# Mutating a minibinder against a Sinomonas atrocyanea lipoprotein

A histidine stands out among the serines and threonines of the last helix of this target, a lipoprotein from Sinomonas atrocyanea. Its ring can both stack and hydrogen bond, and in the starting complex it meets a tryptophan of the 94-residue minibinder. All structures and outcomes here come from a structure prediction model, and none has been tested experimentally.

Target sequence: MLVPALLTAAALGLSGCSAQLSTKDSCAQYQSIEKNVSTLGGTPSSSQVSGVASQMGTLAQKASDDVKKDIAAIAEGLEGYANGDQSALSTSKVSGAVSHLHTVCSAG

Starting binder: MSRDELLKLFKKFQRAMEKNEDNVEEQIKALKEFLSYLKEEMEKDDDSDEEDIEILKEILKILSNEGSKESAQQYLLAILLFILKLWYKARQKN

The predicted pose of the binder on its target:
Amino acid sequence: MLVPALLTAAALGLSGCSAQLSTKDSCAQYQSIEKNVSTLGGTPSSSQVSGVASQMGTLAQKASDDVKKDIAAIAEGLEGYANGDQSALSTSKVSGAVSHLHTVCSAG
Amino acid sequence: MSRDELLKLFKKFQRAMEKNEDNVEEQIKALKEFLSYLKEEMEKDDDSDEEDIEILKEILKILSNEGSKESAQQYLLAILLFILKLWYKARQKN
């Protein structure tokens, strides 16, 4: 009798199914983005800002529901700023997202 | 400075931004108050990096001297990135 449990694709399917990160893993990846930001100079270039925004946006696509909207709001603010909309960072949406995200991630 | 202290301070700033969403002058005032209080707390803390305190002093000087909406908006990115750097540094201590 053959063992039909050779669905190695099931184990690999987790990586291919766009599984949502846990809140803990979402916070850890956000903190890695913070580390990258800490290496920037005081006046980062537009392409460096866009790079941070892209990292945040990619994380937001897979982040847990607890933090997904916060990370997305920060990403949108940074991208808008990098594209010439300087008011994109001055909204209460961005400051509220930063506040809430760091509250959630500090609980760990 | 601990991350909990920084978060408490930032939350006060965030609430002021919410209350004054349509009033740029009050938003600039809230930002200057936040940065001034942050500077005072960092100056009390022996672990604070003197270079970071000097950057903060320079930002405050610019905001006080320029006072325009465009000037404040130009520095919001730098201030956000500086705050994220401080958050990272605070995590490294705890």

The binder's first helix lies along target Ser95 to Ser106. Its fourth helix reaches target His102, the region around target Glu34, and target Tyr81 with the loop that follows. Every mutation is in the binder, and each design is compared with the current lead, initially the starting binder.

## Phe10Leu

Phe10Leu underperforms the starting binder in silico. Phe10, on the first helix, rests against target Ser95, Val98 and Ser99, whereas the leucine cannot be placed with confidence. A broad ring may cover these small side chains better than a branched chain does.

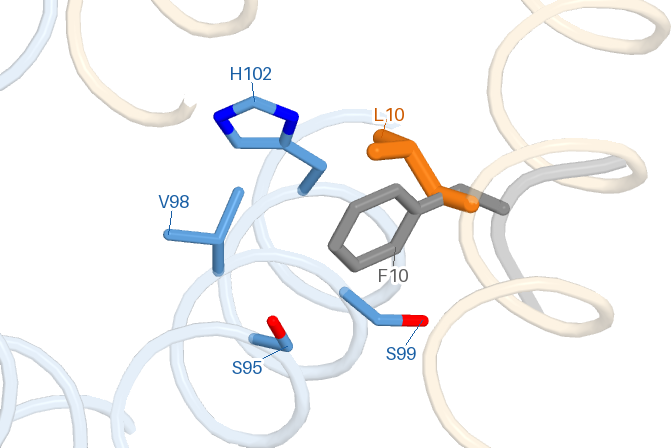
Phe10Leu, with the old side chain in gray, the new one in orange, and target Ser95, Val98, Ser99 and His102 in blue. Dashes in these pictures mark polar contacts in a single prediction; the text goes by what most predictions agree on, which may be fewer bonds.

## Trp87Ser

With Trp87Ser, predicted binding is weaker. Trp87 is the fourth-helix tryptophan that meets target His102. The serine's placement is uncertain, but it probably leaves the histidine with little surface to lean on.

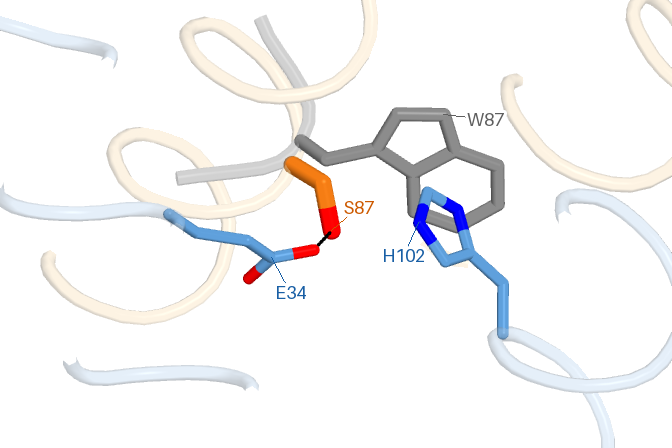
Trp87Ser beside target Glu34 and His102.

## Trp87Val

Computed binding also goes down with Trp87Val, again without a reliable geometry. Valine is hydrophobic but short, so the contact with target His102 seems to need more than nonpolar character, perhaps the reach and flat face of tryptophan.

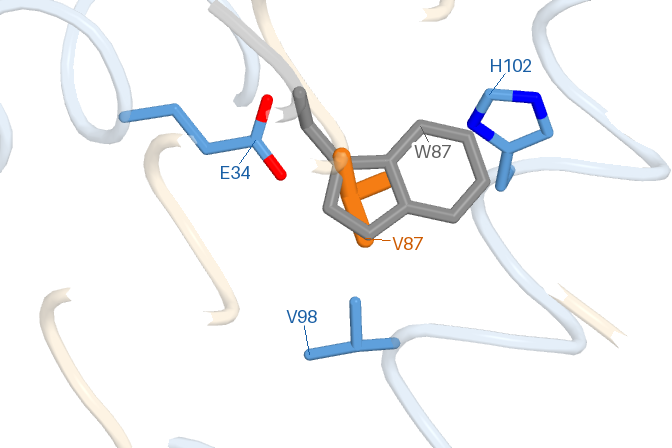
Trp87Val with target Glu34, Val98 and His102.

## Arg3Phe

Arg3Phe outperforms the starting binder in silico and becomes the current lead. Near the beginning of the first helix, arginine contacts only target Ser106. Phenylalanine keeps that contact and adds target His102, plausibly a good partner for an aromatic ring. Elsewhere, binder Lys11 settles against target Thr103, and binder Trp87 reaches target Val98.

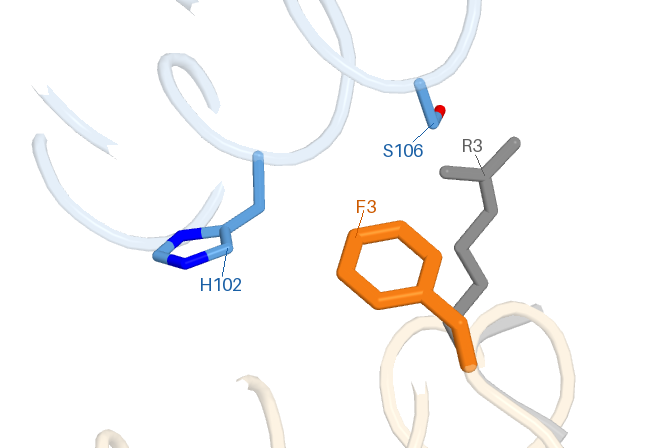
Arg3Phe next to target His102 and Ser106.

## Arg91Met

Predicted binding is weaker for Arg91Met than for the current lead. Arg91, late in the fourth helix, lies against target Gln31 and forms a salt bridge with target Glu34. Methionine has no dependable placement, and its slim, neutral chain may offer too little to replace those interactions.

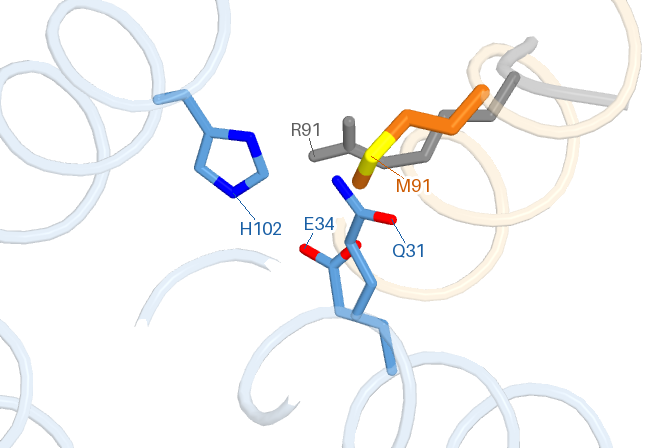
Arg91Met with target Gln31, Glu34 and His102.

## Leu7His

Leu7His underperforms in silico. In the current lead, Leu7 on the first helix sits against target His102 and Thr103. The model cannot settle on a position for the new histidine, whose rigid, polar ring may fit this space less well than leucine.

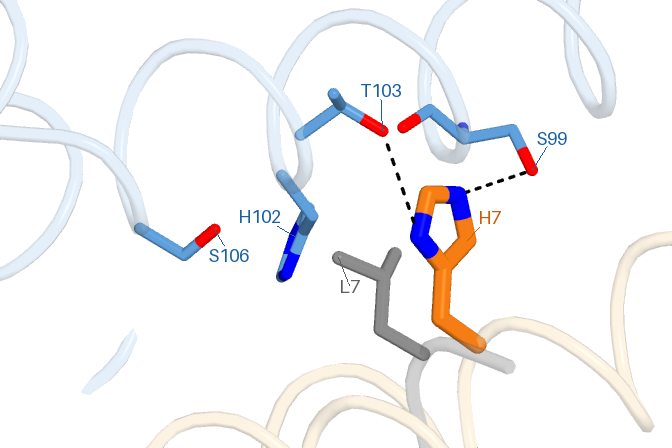
Leu7His among target Ser99, His102, Thr103 and Ser106.

## Phe10Met/Phe13His/Glu21Tyr

With Phe10Met/Phe13His/Glu21Tyr, computed binding goes down sharply. Binder Phe10 covers target Ser95, Val98 and Ser99, while binder Phe13 and Glu21 only graze target Ser95 and Ser92, respectively. None of the replacements is reliably placed. Losing the Phe10 ring is a reasonable suspect, but the three effects cannot be separated.

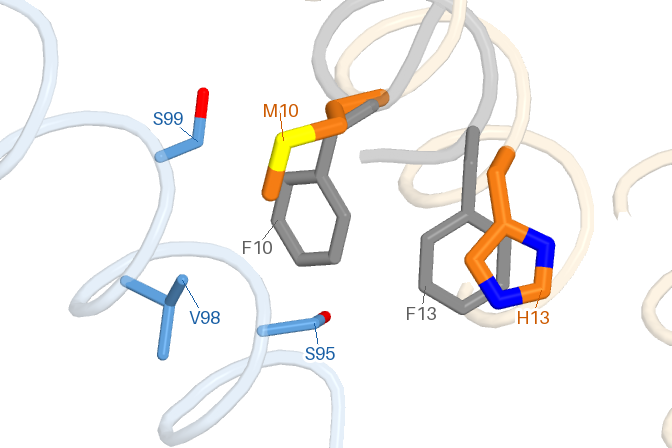
Phe10Met and Phe13His near target Ser95, Val98 and Ser99.

## Arg91Trp

Arg91Trp makes predicted binding much stronger and joins Arg3Phe in the current lead. The salt bridge is gone, but tryptophan still lies against target Gln31 and Glu34 and also reaches target Tyr30, His102 and Cys105. Binder Leu84 gains contact with target Glu34. Binder Tyr88 leaves target Ser38, picks up target Gln31 and makes a backbone hydrogen bond to target Glu34.

Methionine and tryptophan both remove the charge, so the difference probably lies in a ring large enough to span two target helices.

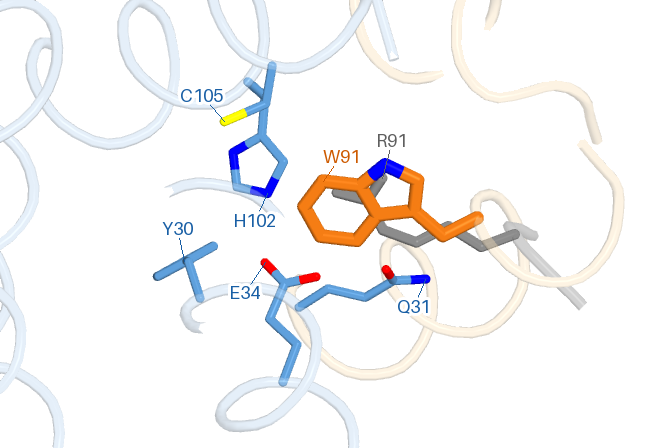
Arg91Trp among target Tyr30, Gln31, Glu34, His102 and Cys105.

## Gln14Val

Gln14Val underperforms by a wide margin in silico. Gln14 extends from the first helix over target Ser95, Gly96 and Ser99, and valine's position is uncertain. A short, branched hydrocarbon may lack the reach and polarity for this patch, and valine is also less at home in a helix.

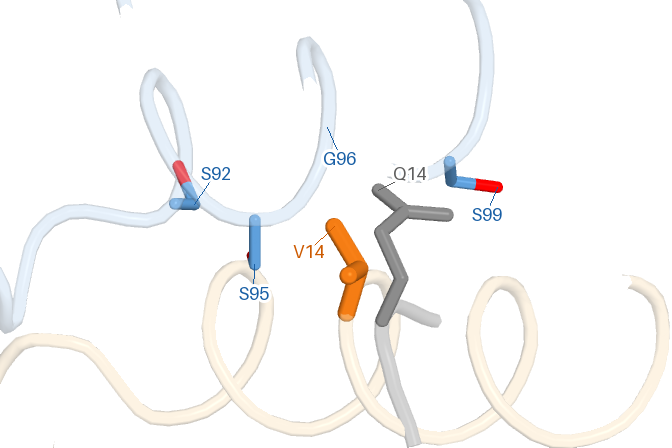
Gln14Val laid onto the earlier design's pose, with target Ser92, Ser95, Gly96 and Ser99.

## Gln74Lys

Predicted binding is essentially unchanged by Gln74Lys, so the current lead keeps glutamine. Either residue at this fourth-helix position makes a backbone hydrogen bond to target Tyr81, which likely explains why swapping the side chain matters so little.

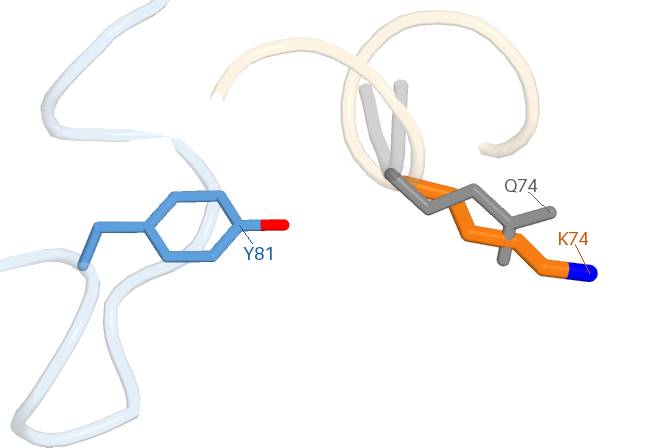
Gln74Lys beside target Tyr81.

## Lys11Asn/Gln14Val/Ser48Ala

For Lys11Asn/Gln14Val/Ser48Ala, predicted binding is much weaker. Binder Lys11 hydrogen bonds to target Thr103, whereas asparagine bonds to target Ser95, Ser99 and the Gly96 backbone. Binder Val14 keeps target Ser95 but trades target Gly96 and Ser99 for Ser90 and Thr91. Binder position 48, in a loop, has no lasting contact either way.

Binder Asp4 and Glu18 gain hydrogen bonds, yet binder Phe3, Leu7 and Phe10 lose target Ser106, Thr103 and Val98, respectively. The first helix appears to slide along the target, and the new bonds apparently do not compensate.

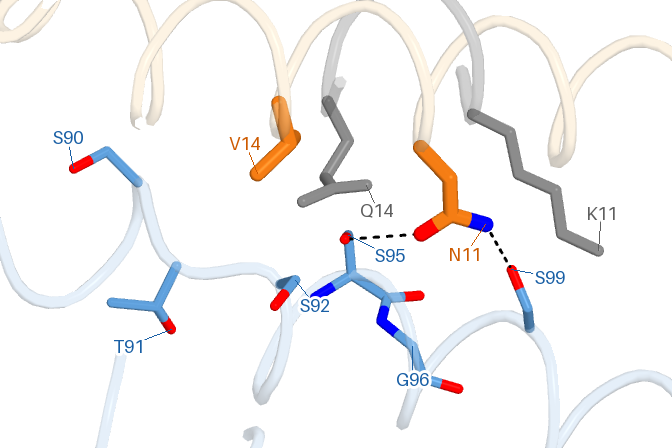
Gln14Val and Lys11Asn with target Ser90, Thr91, Ser95, Gly96 and Ser99, the old binder laid onto the new pose.

## Gln73Asn

Computed binding goes down with Gln73Asn. Gln73, on the fourth helix, brushes target Tyr81, Gln86, Ser87 and Ser90, while the shorter asparagine brushes only target Tyr81 and Gln86. Binder Glu21 also loses a hydrogen bond to target Ser92, suggesting a looser hold on this loop.

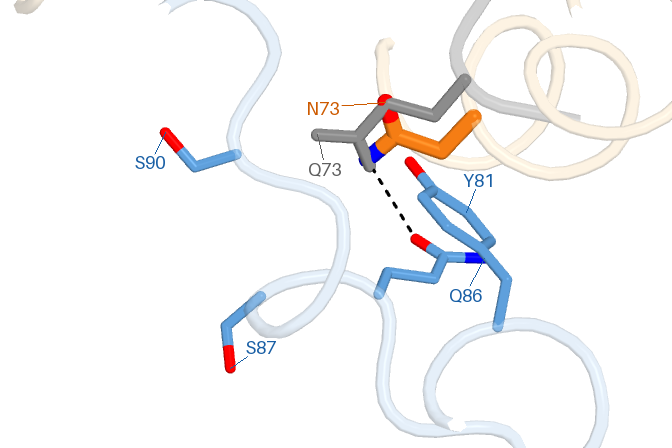
Gln73Asn near target Tyr81, Gln86, Ser87 and Ser90.

## Leu7Met/Leu80Phe/Trp87His

Leu7Met/Leu80Phe/Trp87His underperforms the current lead in silico. Binder Leu80, on the fourth helix, touches target Leu89, and phenylalanine adds target Ile74, Leu78, Val94 and Val98. Binder His87 hydrogen bonds to target Glu34 and His102 but lacks tryptophan's contact with target Val98.

Meanwhile, binder position 7 moves from target His102 and Thr103 to Ser95 and Val98. Binder Phe3 loses target Ser106, and binder Phe10 loses target Val98 and Ser99. The local gains may come at the cost of displacing the first helix, though no single mutation can be blamed.

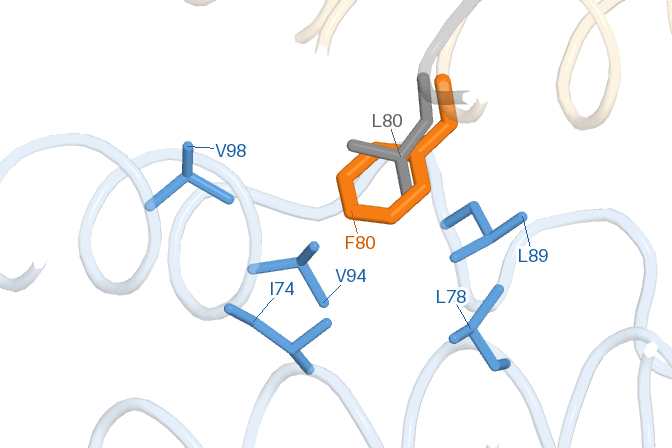
Leu80Phe among target Ile74, Leu78, Leu89, Val94 and Val98.

## Leu7Tyr

Leu7Tyr sends computed binding down steeply. Tyrosine finds no trustworthy placement where leucine meets target His102 and Thr103. Together with Leu7His, this suggests that the space suits a compact aliphatic side chain better than a polar ring.

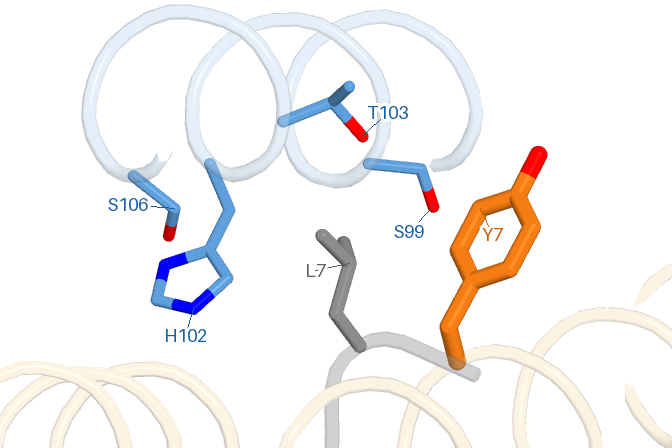
Leu7Tyr with target Ser99, His102, Thr103 and Ser106.

## Glu70His

Predicted binding is weaker with Glu70His. Glu70, early in the fourth helix, only skims target Gln86, and histidine makes no consistent contact. So small a change in contacts does not explain the result.

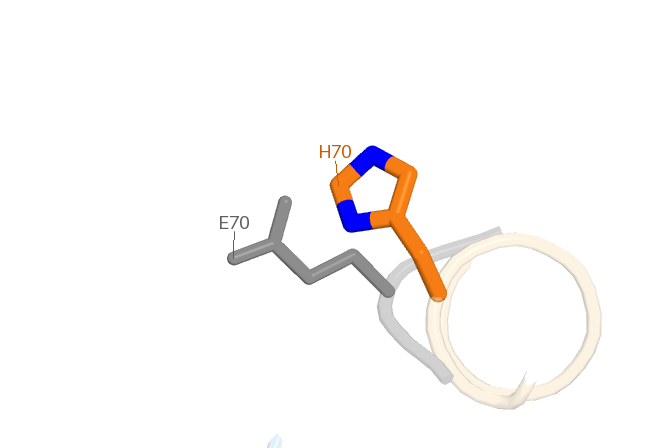
Glu70His, with no target residue close enough to be drawn.

## Lys8Arg/Leu76Ala/Asn94Gln

Lys8Arg/Leu76Ala/Asn94Gln greatly outperforms the current lead in silico, and all three mutations are carried forward. Binder positions 8 and 94 have no persistent target contact before or after. Leu76, on the fourth helix, presses against target Leu89 and Ser90, whereas alanine only lightly meets those residues and target Tyr81.

Binder Met17 now rests on target Thr91 and Ser92, and binder Glu21 on target Ser92. A smaller residue at position 76 may let this loop settle against the binder, but no design tests Leu76Ala alone.

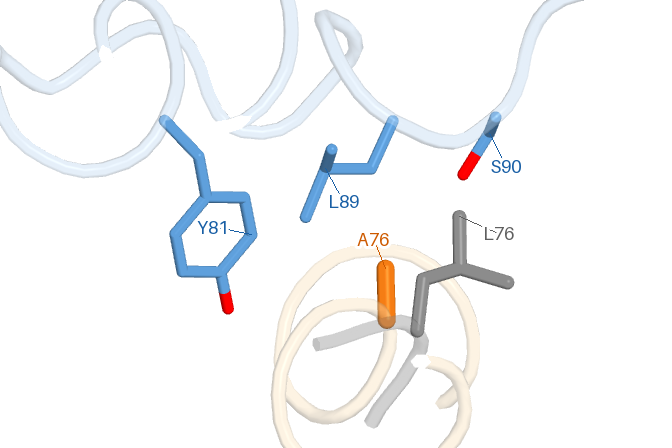
Leu76Ala beside target Tyr81, Leu89 and Ser90.

## Gln73Asn/Leu80Phe/Trp87His

Computed binding goes far down with Gln73Asn/Leu80Phe/Trp87His. In the current lead, Gln73 makes a backbone hydrogen bond to target Tyr81. Asparagine instead contacts target Gln86 and Ser87 and bonds to target Ser90. Binder Phe80 again reaches the hydrophobic patch around target Leu78, and binder His87 again bonds to target Glu34 and His102.

Binder Phe3, Leu7 and Phe10 lose target Ser106, Thr103 and Val98, respectively. Both designs containing Leu80Phe/Trp87His thus rearrange the first helix's contacts, which casts suspicion on the pair without singling out either member.

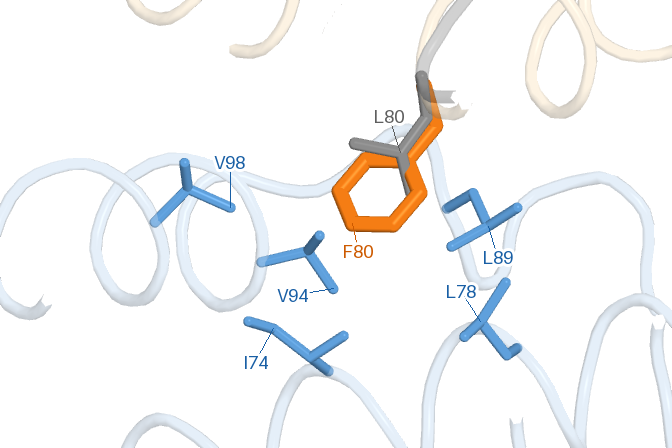
Leu80Phe with target Ile74, Leu78, Leu89, Val94 and Val98.

## Gln14Val on the updated lead

Applied to the current lead, Gln14Val again makes predicted binding much weaker. Valine keeps target Ser95 and gains target Thr91, but gives up target Gly96 and Ser99. Binder Leu7 loses target Thr103, and binder Met17 loses target Thr91 and Ser92. Glutamine may therefore help keep the whole first helix aligned.

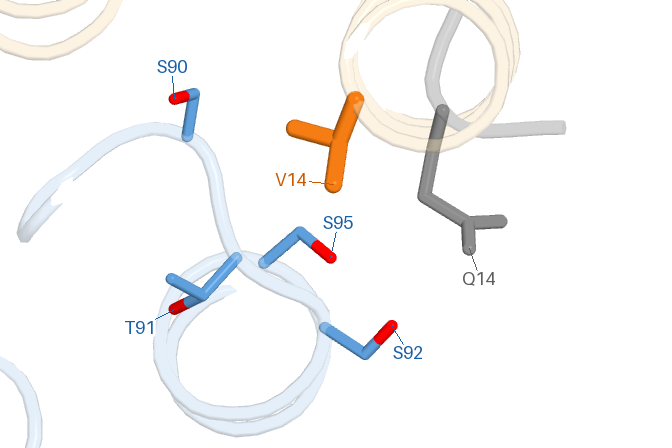
Gln14Val with target Ser90, Thr91, Ser92 and Ser95, the old binder laid onto the new pose.

## What this target wants from a binder

The best design is Arg3Phe/Lys8Arg/Leu76Ala/Arg91Trp/Asn94Gln, which far outperforms the starting binder in silico and has a confidently predicted interface.

Final binder: MSFDELLRLFKKFQRAMEKNEDNVEEQIKALKEFLSYLKEEMEKDDDSDEEDIEILKEILKILSNEGSKESAQQYALAILLFILKLWYKAWQKQ

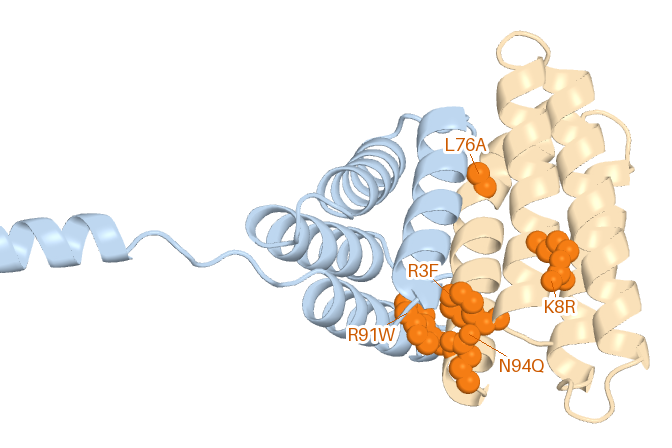
The final complex, with the target in pale blue, the binder in pale orange, and side chains that differ from the start as orange spheres.

The predictions favor surrounding target His102 with binder Phe3, Leu7, Trp87 and Trp91. Positions 3, 87 and 91 do best with large aromatic side chains, and position 7 with leucine. Along the first helix, they favor the Phe10 ring over target Val98 and the long, polar Gln14 over target Gly96 and Ser99, with binder Lys11 bonded to target Thr103.

Near the target's loop, the favored design has a small Ala76, introduced alongside Arg8 and Gln94, and places binder Met17 and Glu21 on target Ser92. Binder position 73 prefers glutamine to asparagine, position 70 prefers glutamate to histidine, and position 74 tolerates lysine. Binder Leu77, Leu81, Lys85 and Tyr88 also contact the target, but their preferences are untested.

The predictions argue against polar rings at binder position 7, smaller residues at 10 or 87, valine at 14, methionine at 91 and the Leu80Phe/Trp87His combination. In these designs, extra hydrogen bonds and hydrophobic contacts do not improve predicted binding when the first helix loses its established partners.